Antibody Fv variants against a tautomerase

Tautomerase target: MPYVKVEITRDGTTQAQKEALIQAITDALSDILGKDPEKTFVTIAEINLTDWGIGGQSIAARRTPS

Starting Fv, numbered sequentially along each chain: VH: QVQLQQPGAELVMPGASVKLSCKASGYTFTNSTLHWVKQRPGEGLEWIGEIVVSYAVTNDNQKFKGKATLTVDKSSSTAYMQLSSLTSEDSAVYYCARLGFDEYTGGFLDYWGQGTSVTVSS VL: DIQMTQSPSSLSASLGGKVTITCKASQDIDKYLAWYQHKPGKGPRLLIHYASTLHPGIPSRFSGSGSGRDYSFSISNLEPVDIATYYCLQSYGDFTFGAGTKLELK

The two are predicted to dock like this:
């Protein structure tokens, strides 16, 4: 049973976009690997910019001047 | 040269339906999300809903459920909004707008149509 | 739904002056707020997004700031072309607009 976790930064992704992403990922697993969509689980986690680090700094700190 | 082309005006009868078009050009339509916005005369802007073109997935303002139906035709790069059971409350200008996106600052409505003025006659 | 309270509903200002418009959200919207200019007979024009990011091609006399629930928009060095109605839009949840601010020149 496939389980896919998508982690993205919280940057304004809309509810319709999340739904479309779930459909697209589910379709890919069905089309390529023959996995049953009813047994395919997809989660989307949005990570605050303060909690996503690059090179020892959060994205929020890298975007804020001063 | 992103453009969203909307007809200028529609005159319709109460109780009828109307299907408003928004023809996109100058970008890849199928990779986009479109939003629809209503403005009654002398009033502010009101969000109706959105549609993700690739999967035709919609998310509508609860106020417009049963009133507005959003669809797309990928082959003609056209988005549609159907308004049903028209009343005088539906007399308004209706805009379509494209969701732009920046990886760091998120989404915003960057290009707008000029609006279609719908008049529901008595 | 996230409610946006925009103030003032209208204002009158002199050429070359400065005006400030505010929007308060009913909850934290994490800077997902944009400002639009709307003139009759035209589609709205994006000025600022993500609270303070000036959209390409928009003059620097337009500015925005804020975080959490409280956001401000200012126009410096007012010009006749700035006569319009201005709206905030939150995009954190299902989109909602402020009620608008009509700007007139004295």

All structures here are models, so every effect on binding should be read as a prediction rather than a measurement.

Mutant 1 changes heavy threonine 33 to isoleucine and light tyrosine 50 to arginine. The original residues graze target Gln17 and Leu49, respectively. Predicted binding is essentially unchanged, and the starting design remains the current lead. Heavy Ile33 packs against Gln17, but heavy Phe101 leaves target Asp11, where a backbone hydrogen bond from heavy Gly106 appears. Light Arg50 stays marginal. Gains and losses may cancel.

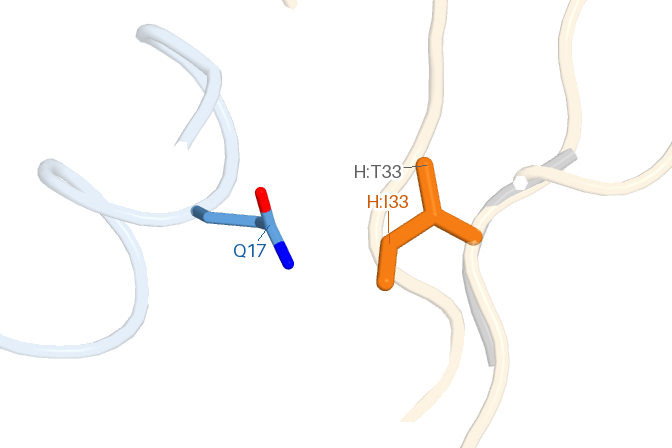
Heavy threonine 33 to isoleucine beside target Gln17, with the old side chain gray, the new one orange and the target blue. Here and below, any dashes link polar atoms that lie close in one sampled model; a bond that most other predictions lack is treated as absent in the text.

Mutant 2 pairs heavy tyrosine 104 to isoleucine with light tyrosine 32 to leucine. Heavy Tyr104 lies against target Arg63 and bonds to it through its own backbone. Light Tyr32 touches target Asp11 and hydrogen-bonds to the backbone of Arg10 and Asp11. The mutant scores level with the current lead and is not kept. Its pose is too uncertain for contacts to explain why.

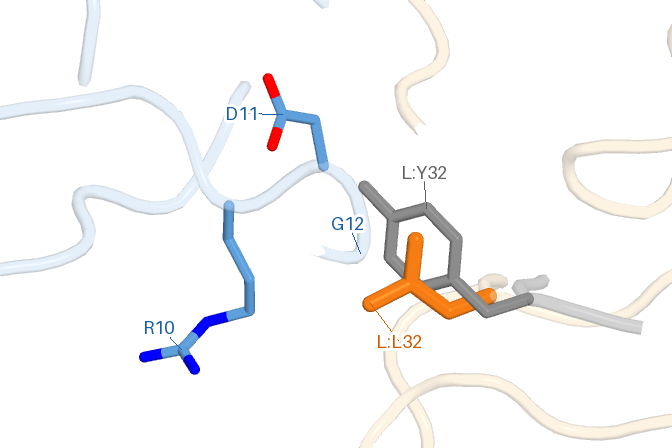
Light tyrosine 32 to leucine, with target Arg10, Asp11 and Gly12.

Mutant 3 takes heavy valine 52 to isoleucine and heavy valine 57 to isoleucine. Both valines rest on Ala16 and Ala20 of a target helix, with Val52 also reaching Gln17 and Val57 reaching Glu19. It underperforms in silico. No reliable pose emerges, but this close fit may leave little room for extra methyl groups.

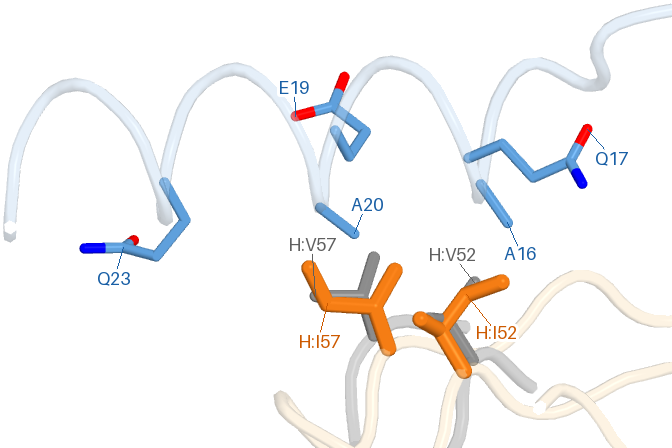
Heavy valine 52 to isoleucine and valine 57 to isoleucine, with target Ala16, Gln17, Glu19 and Ala20.

Mutant 4 combines heavy valine 52 to alanine, on the same helical patch, with light tyrosine 92 to glutamate, whose ring only brushes target Arg10. Predicted binding is reduced. The model cannot place this Fv with confidence. Alanine may cover the helix too sparsely, although either edit could be responsible.

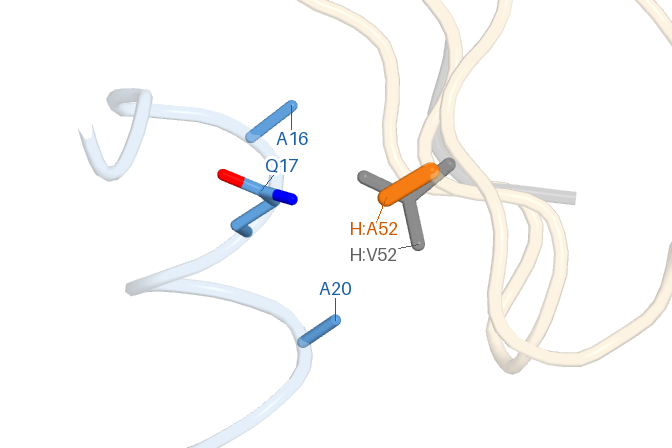
Heavy valine 52 to alanine, with target Ala16, Gln17 and Ala20.

Mutant 5 carries heavy tyrosine 55 to serine and heavy valine 57 to threonine. Tyr55 spans target Ala20, Gln23 and Ala24 and hydrogen-bonds to Asp27, while Val57 covers the preceding helical turn. The pair scores below the current lead. Its pose is unresolved, but both edits remove nonpolar surface that probably suits the target's alanines.

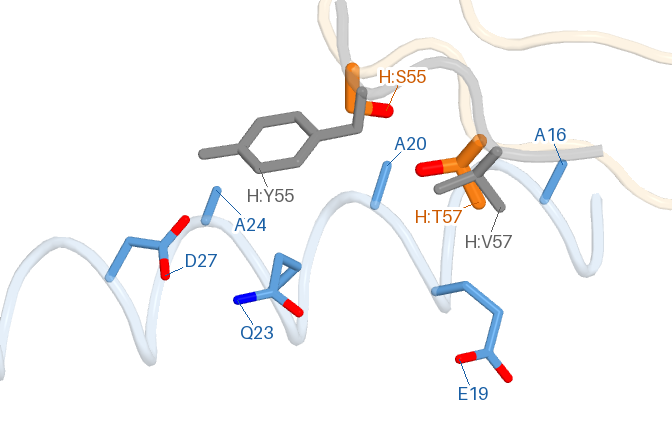
Heavy tyrosine 55 to serine and valine 57 to threonine, with target Ala16, Ala20, Gln23, Ala24 and Asp27.

Mutant 6 changes heavy valine 57 to histidine, over target Ala16, Glu19 and Ala20, and heavy glutamate 103 to lysine, at the fringe of target Asp11 and Arg63. It underperforms in silico and gives no dependable pose. Position 57 may need valine's compact, nonpolar shape, but the charge reversal could also contribute.

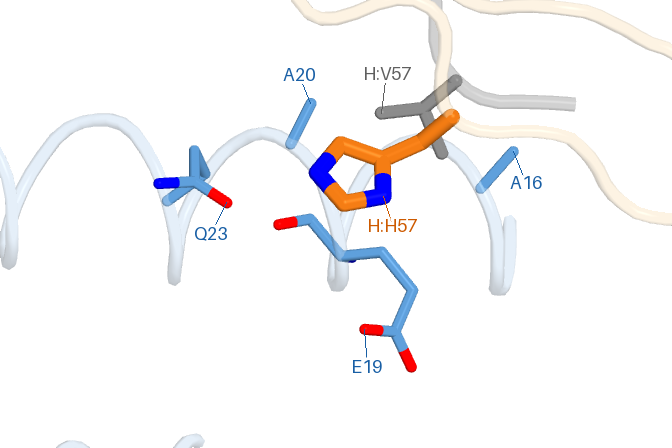
Heavy valine 57 to histidine, with target Ala16, Glu19, Ala20 and Gln23.

Mutant 7 introduces heavy glycine 107 to threonine and light tyrosine 92 to aspartate. The glycine makes only glancing contact with target Asp11, as does the tyrosine with Arg10. Predicted binding is greatly improved, and this becomes the current lead. Heavy Thr107 packs against target Gly12 and hydrogen-bonds to its backbone. Light Asp92 forms a salt bridge with Arg10, as does the unedited light Asp30. Charge pairing and a closer fit to this target loop probably both help, though their shares are unknown.

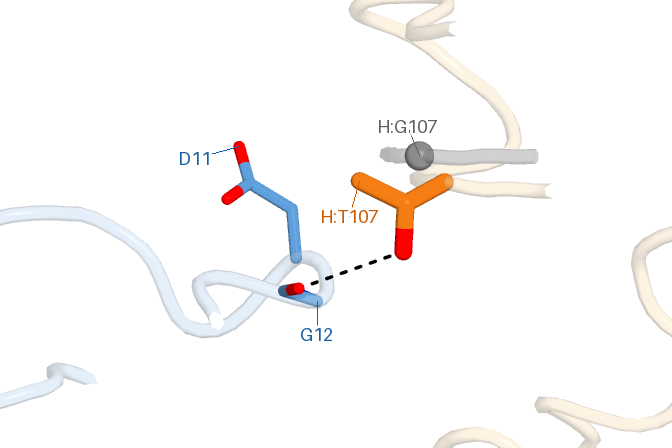
Heavy glycine 107 to threonine, with target Asp11 and Gly12.

Mutant 8 makes heavy leucine 99 to isoleucine and light aspartate 30 to serine. Leu99 skims target Thr14 and Gln17, and Asp30 packs and pairs with target Arg10. It scores below the current lead. Light Ser30 offers only a hydrogen bond to Arg10, heavy Ile99 remains peripheral, and heavy Thr33 gains a hydrogen bond to Gln17. The cost could lie in the lost salt bridge or in isoleucine's different branching.

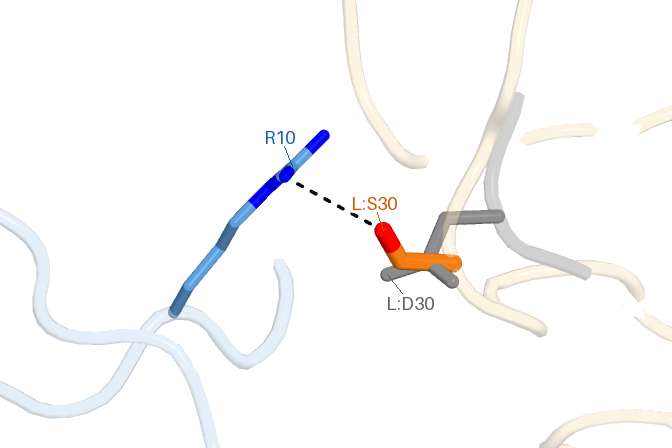
Light aspartate 30 to serine, with target Arg10.

Mutant 9 joins heavy tyrosine 104 to glycine with light tyrosine 32 to isoleucine. In the current lead, the heavy ring lies on target Arg63, while the light one touches Asp11 and bonds to the Arg10 backbone. The mutant outperforms it in silico and takes its place. Heavy Gly104 reaches Arg63 with a backbone hydrogen bond, and light Ile32 fits against target Arg10, Asp11 and Gly12. Light Tyr50 gains packing with target Leu49, although heavy Phe101 leaves Asp11. Removing two bulky rings may let the loops settle more snugly.

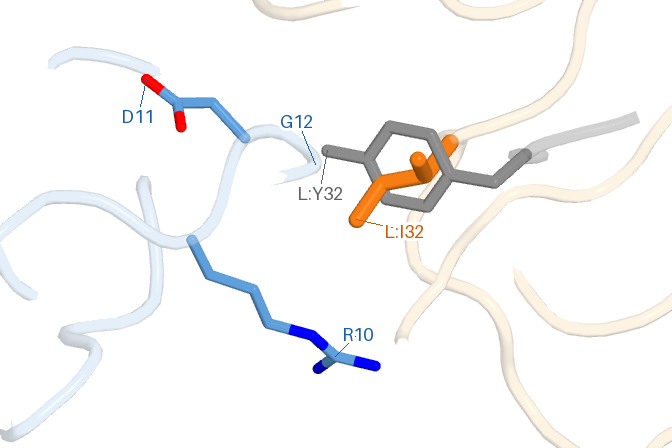
Light tyrosine 32 to isoleucine, with target Arg10, Asp11 and Gly12.

Mutant 10 has light aspartate 30 to serine, again at the salt bridge with target Arg10, and light serine 91 to leucine, at the edge of target Gly12. Predicted binding is improved, making this the current lead. Ser30 hydrogen-bonds to Arg10, and Leu91 still scarcely meets Gly12. Heavy Phe101 returns to target Asp11, while heavy Thr107 loses its bond to Gly12. The contacts do not clearly explain the gain, but this salt bridge appears dispensable, which weakens it as an explanation for mutant 8.

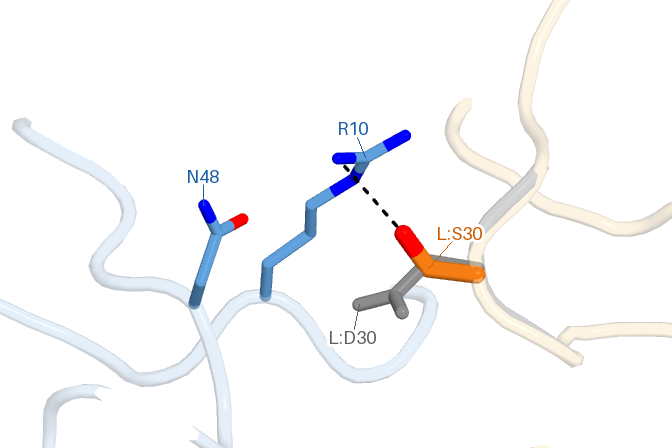
Light aspartate 30 to serine, with target Arg10 and Asn48.

Mutant 11 changes light isoleucine 32 to alanine and light glycine 93 to isoleucine. Ile32 covers target Arg10 through Gly12, and Gly93 shares a backbone hydrogen bond with target Gln15. It underperforms in silico. Neither replacement holds a steady contact, and light Asp28 and Ser30 release Arg10, although heavy Thr107 regains its Gly12 bond. Alanine is probably too short to support the target loop, and isoleucine may crowd the glycine's site.

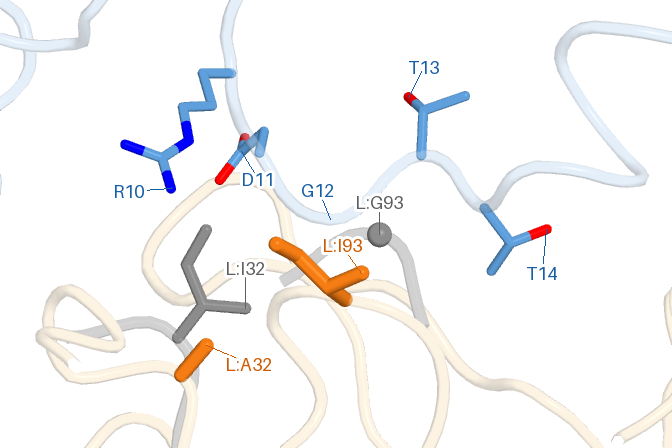
Light isoleucine 32 to alanine and glycine 93 to isoleucine, with target Arg10 through Thr14.

Mutant 12 couples heavy glutamate 50 to glycine with heavy valine 52 to tyrosine. Glu50 packs on target Thr14 and Ala16, hydrogen-bonding to the former and to the backbone of the latter. Val52 sits on Ala16, Gln17 and Ala20. The mutant scores far below the current lead. Heavy Gly50 has no lasting contact, and Tyr52 keeps only the alanines. Heavy Tyr55 also loses target Asp27, heavy Val57 loses Ala20, and light Gly93 loses Gln15. Removing a polar anchor while adding bulk probably unseats the helix.

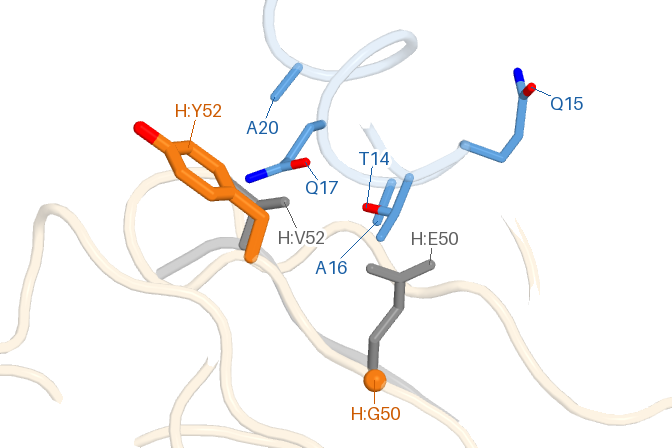
Heavy glutamate 50 to glycine and valine 52 to tyrosine, with target Thr14 through Gln17 and Ala20.

Mutant 13 consists of light leucine 91 to serine, beside target Gly12, and light glycine 93 to asparagine, at the backbone bond to target Gln15. Predicted binding is about the same, so the current lead stands. Ser91 remains marginal and Asn93 loses the bond. Heavy Phe101 and light Ser30 also disengage, but heavy Leu99 packs on target Thr14 and heavy Thr107 bonds to Gly12, perhaps in compensation. Neither Leu91 nor Gly93 looks essential.

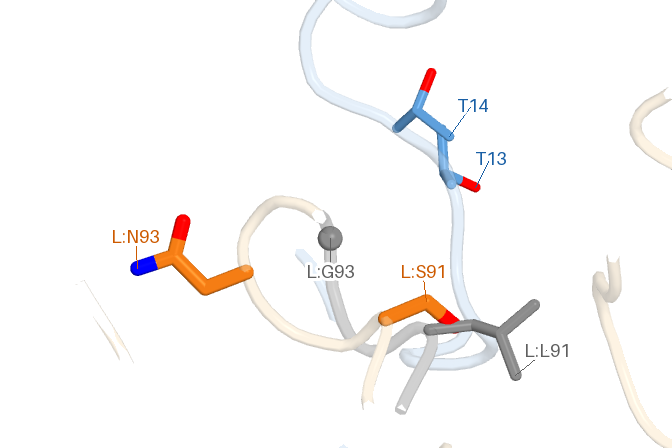
Light leucine 91 to serine and glycine 93 to asparagine, with target Thr13 and Thr14.

Mutant 14 changes heavy threonine 33 to phenylalanine and heavy tyrosine 55 to glutamine. Thr33 grazes target Gln17, whereas Tyr55 lies on Gln23 and Ala24 and bonds to Asp27. Predicted binding is reduced. Phe33 packs against Gln17, but Gln55 reaches only target Ala20. As with serine in mutant 5, losing tyrosine's broad face and distant hydroxyl is a plausible cause.

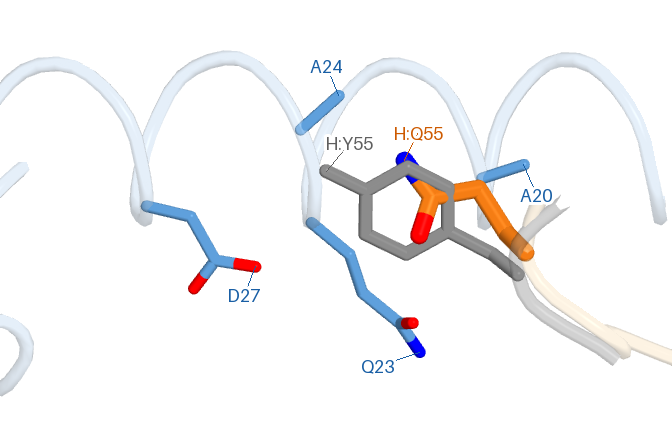
Heavy tyrosine 55 to glutamine, with target Ala20, Gln23, Ala24 and Asp27.

Mutant 15 combines heavy leucine 109 to isoleucine, which has no steady target contact, with light isoleucine 32 to tyrosine, over target Arg10 through Gly12. It scores below the current lead. Heavy Ile109 stays out of contact. Light Tyr32 bonds to the Arg10 backbone but misses Gly12, and light Tyr50 leaves target Leu49, though heavy Thr107 recovers its Gly12 bond. Together with mutant 9, this suggests that isoleucine's fit matters more than tyrosine's hydrogen bond.

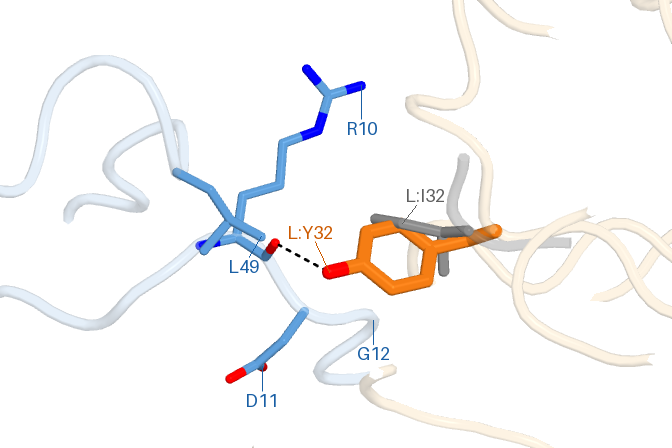
Light isoleucine 32 to tyrosine, with target Arg10, Asp11, Gly12 and Leu49.

The best design is mutant 10, which carries the edits of mutants 7 and 9 along with its own. It scores far above the starting Fv, and its modeled interface is moderately confident.

Final Fv: VH: QVQLQQPGAELVMPGASVKLSCKASGYTFTNSTLHWVKQRPGEGLEWIGEIVVSYAVTNDNQKFKGKATLTVDKSSSTAYMQLSSLTSEDSAVYYCARLGFDEGTGTFLDYWGQGTSVTVSS VL: DIQMTQSPSSLSASLGGKVTITCKASQDISKILAWYQHKPGKGPRLLIHYASTLHPGIPSRFSGSGSGRDYSFSISNLEPVDIATYYCLQLDGDFTFGAGTKLELK

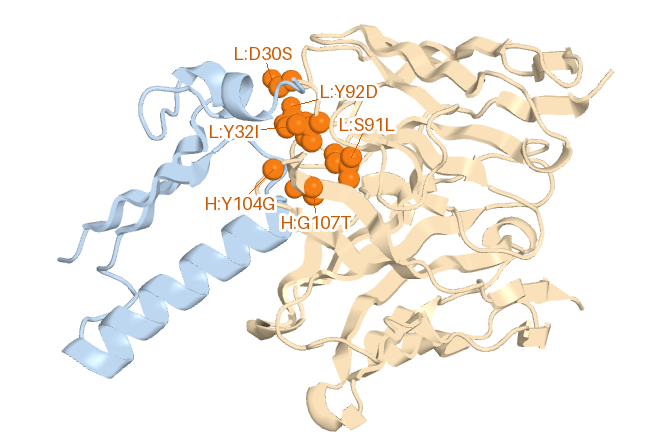
The final complex, with the target pale blue, the binder pale orange and side chains that differ from the start as orange spheres.

Along the target helix from Ala16 to Asp27, the predictions favor the original heavy residues: Glu50 as a polar anchor at the helix's start, compact valines at 52 and 57, and Tyr55 reaching Asp27. Every mutant altering these positions scores lower, whether the replacement is larger, smaller or more polar.

At the target's Arg10 to Gly12 loop, they favor light Asp92 for charge pairing, light Ile32 for medium-sized nonpolar packing, and heavy Thr107 for packing and a backbone hydrogen bond. A neutral serine can suffice at light 30, and backbone contact from heavy Gly104 can serve at target Arg63. Alanine or tyrosine at light 32 appears best avoided, and extra bulk at heavy 33 brings no evident gain. Because all edits come in pairs, each single-position preference remains an inference.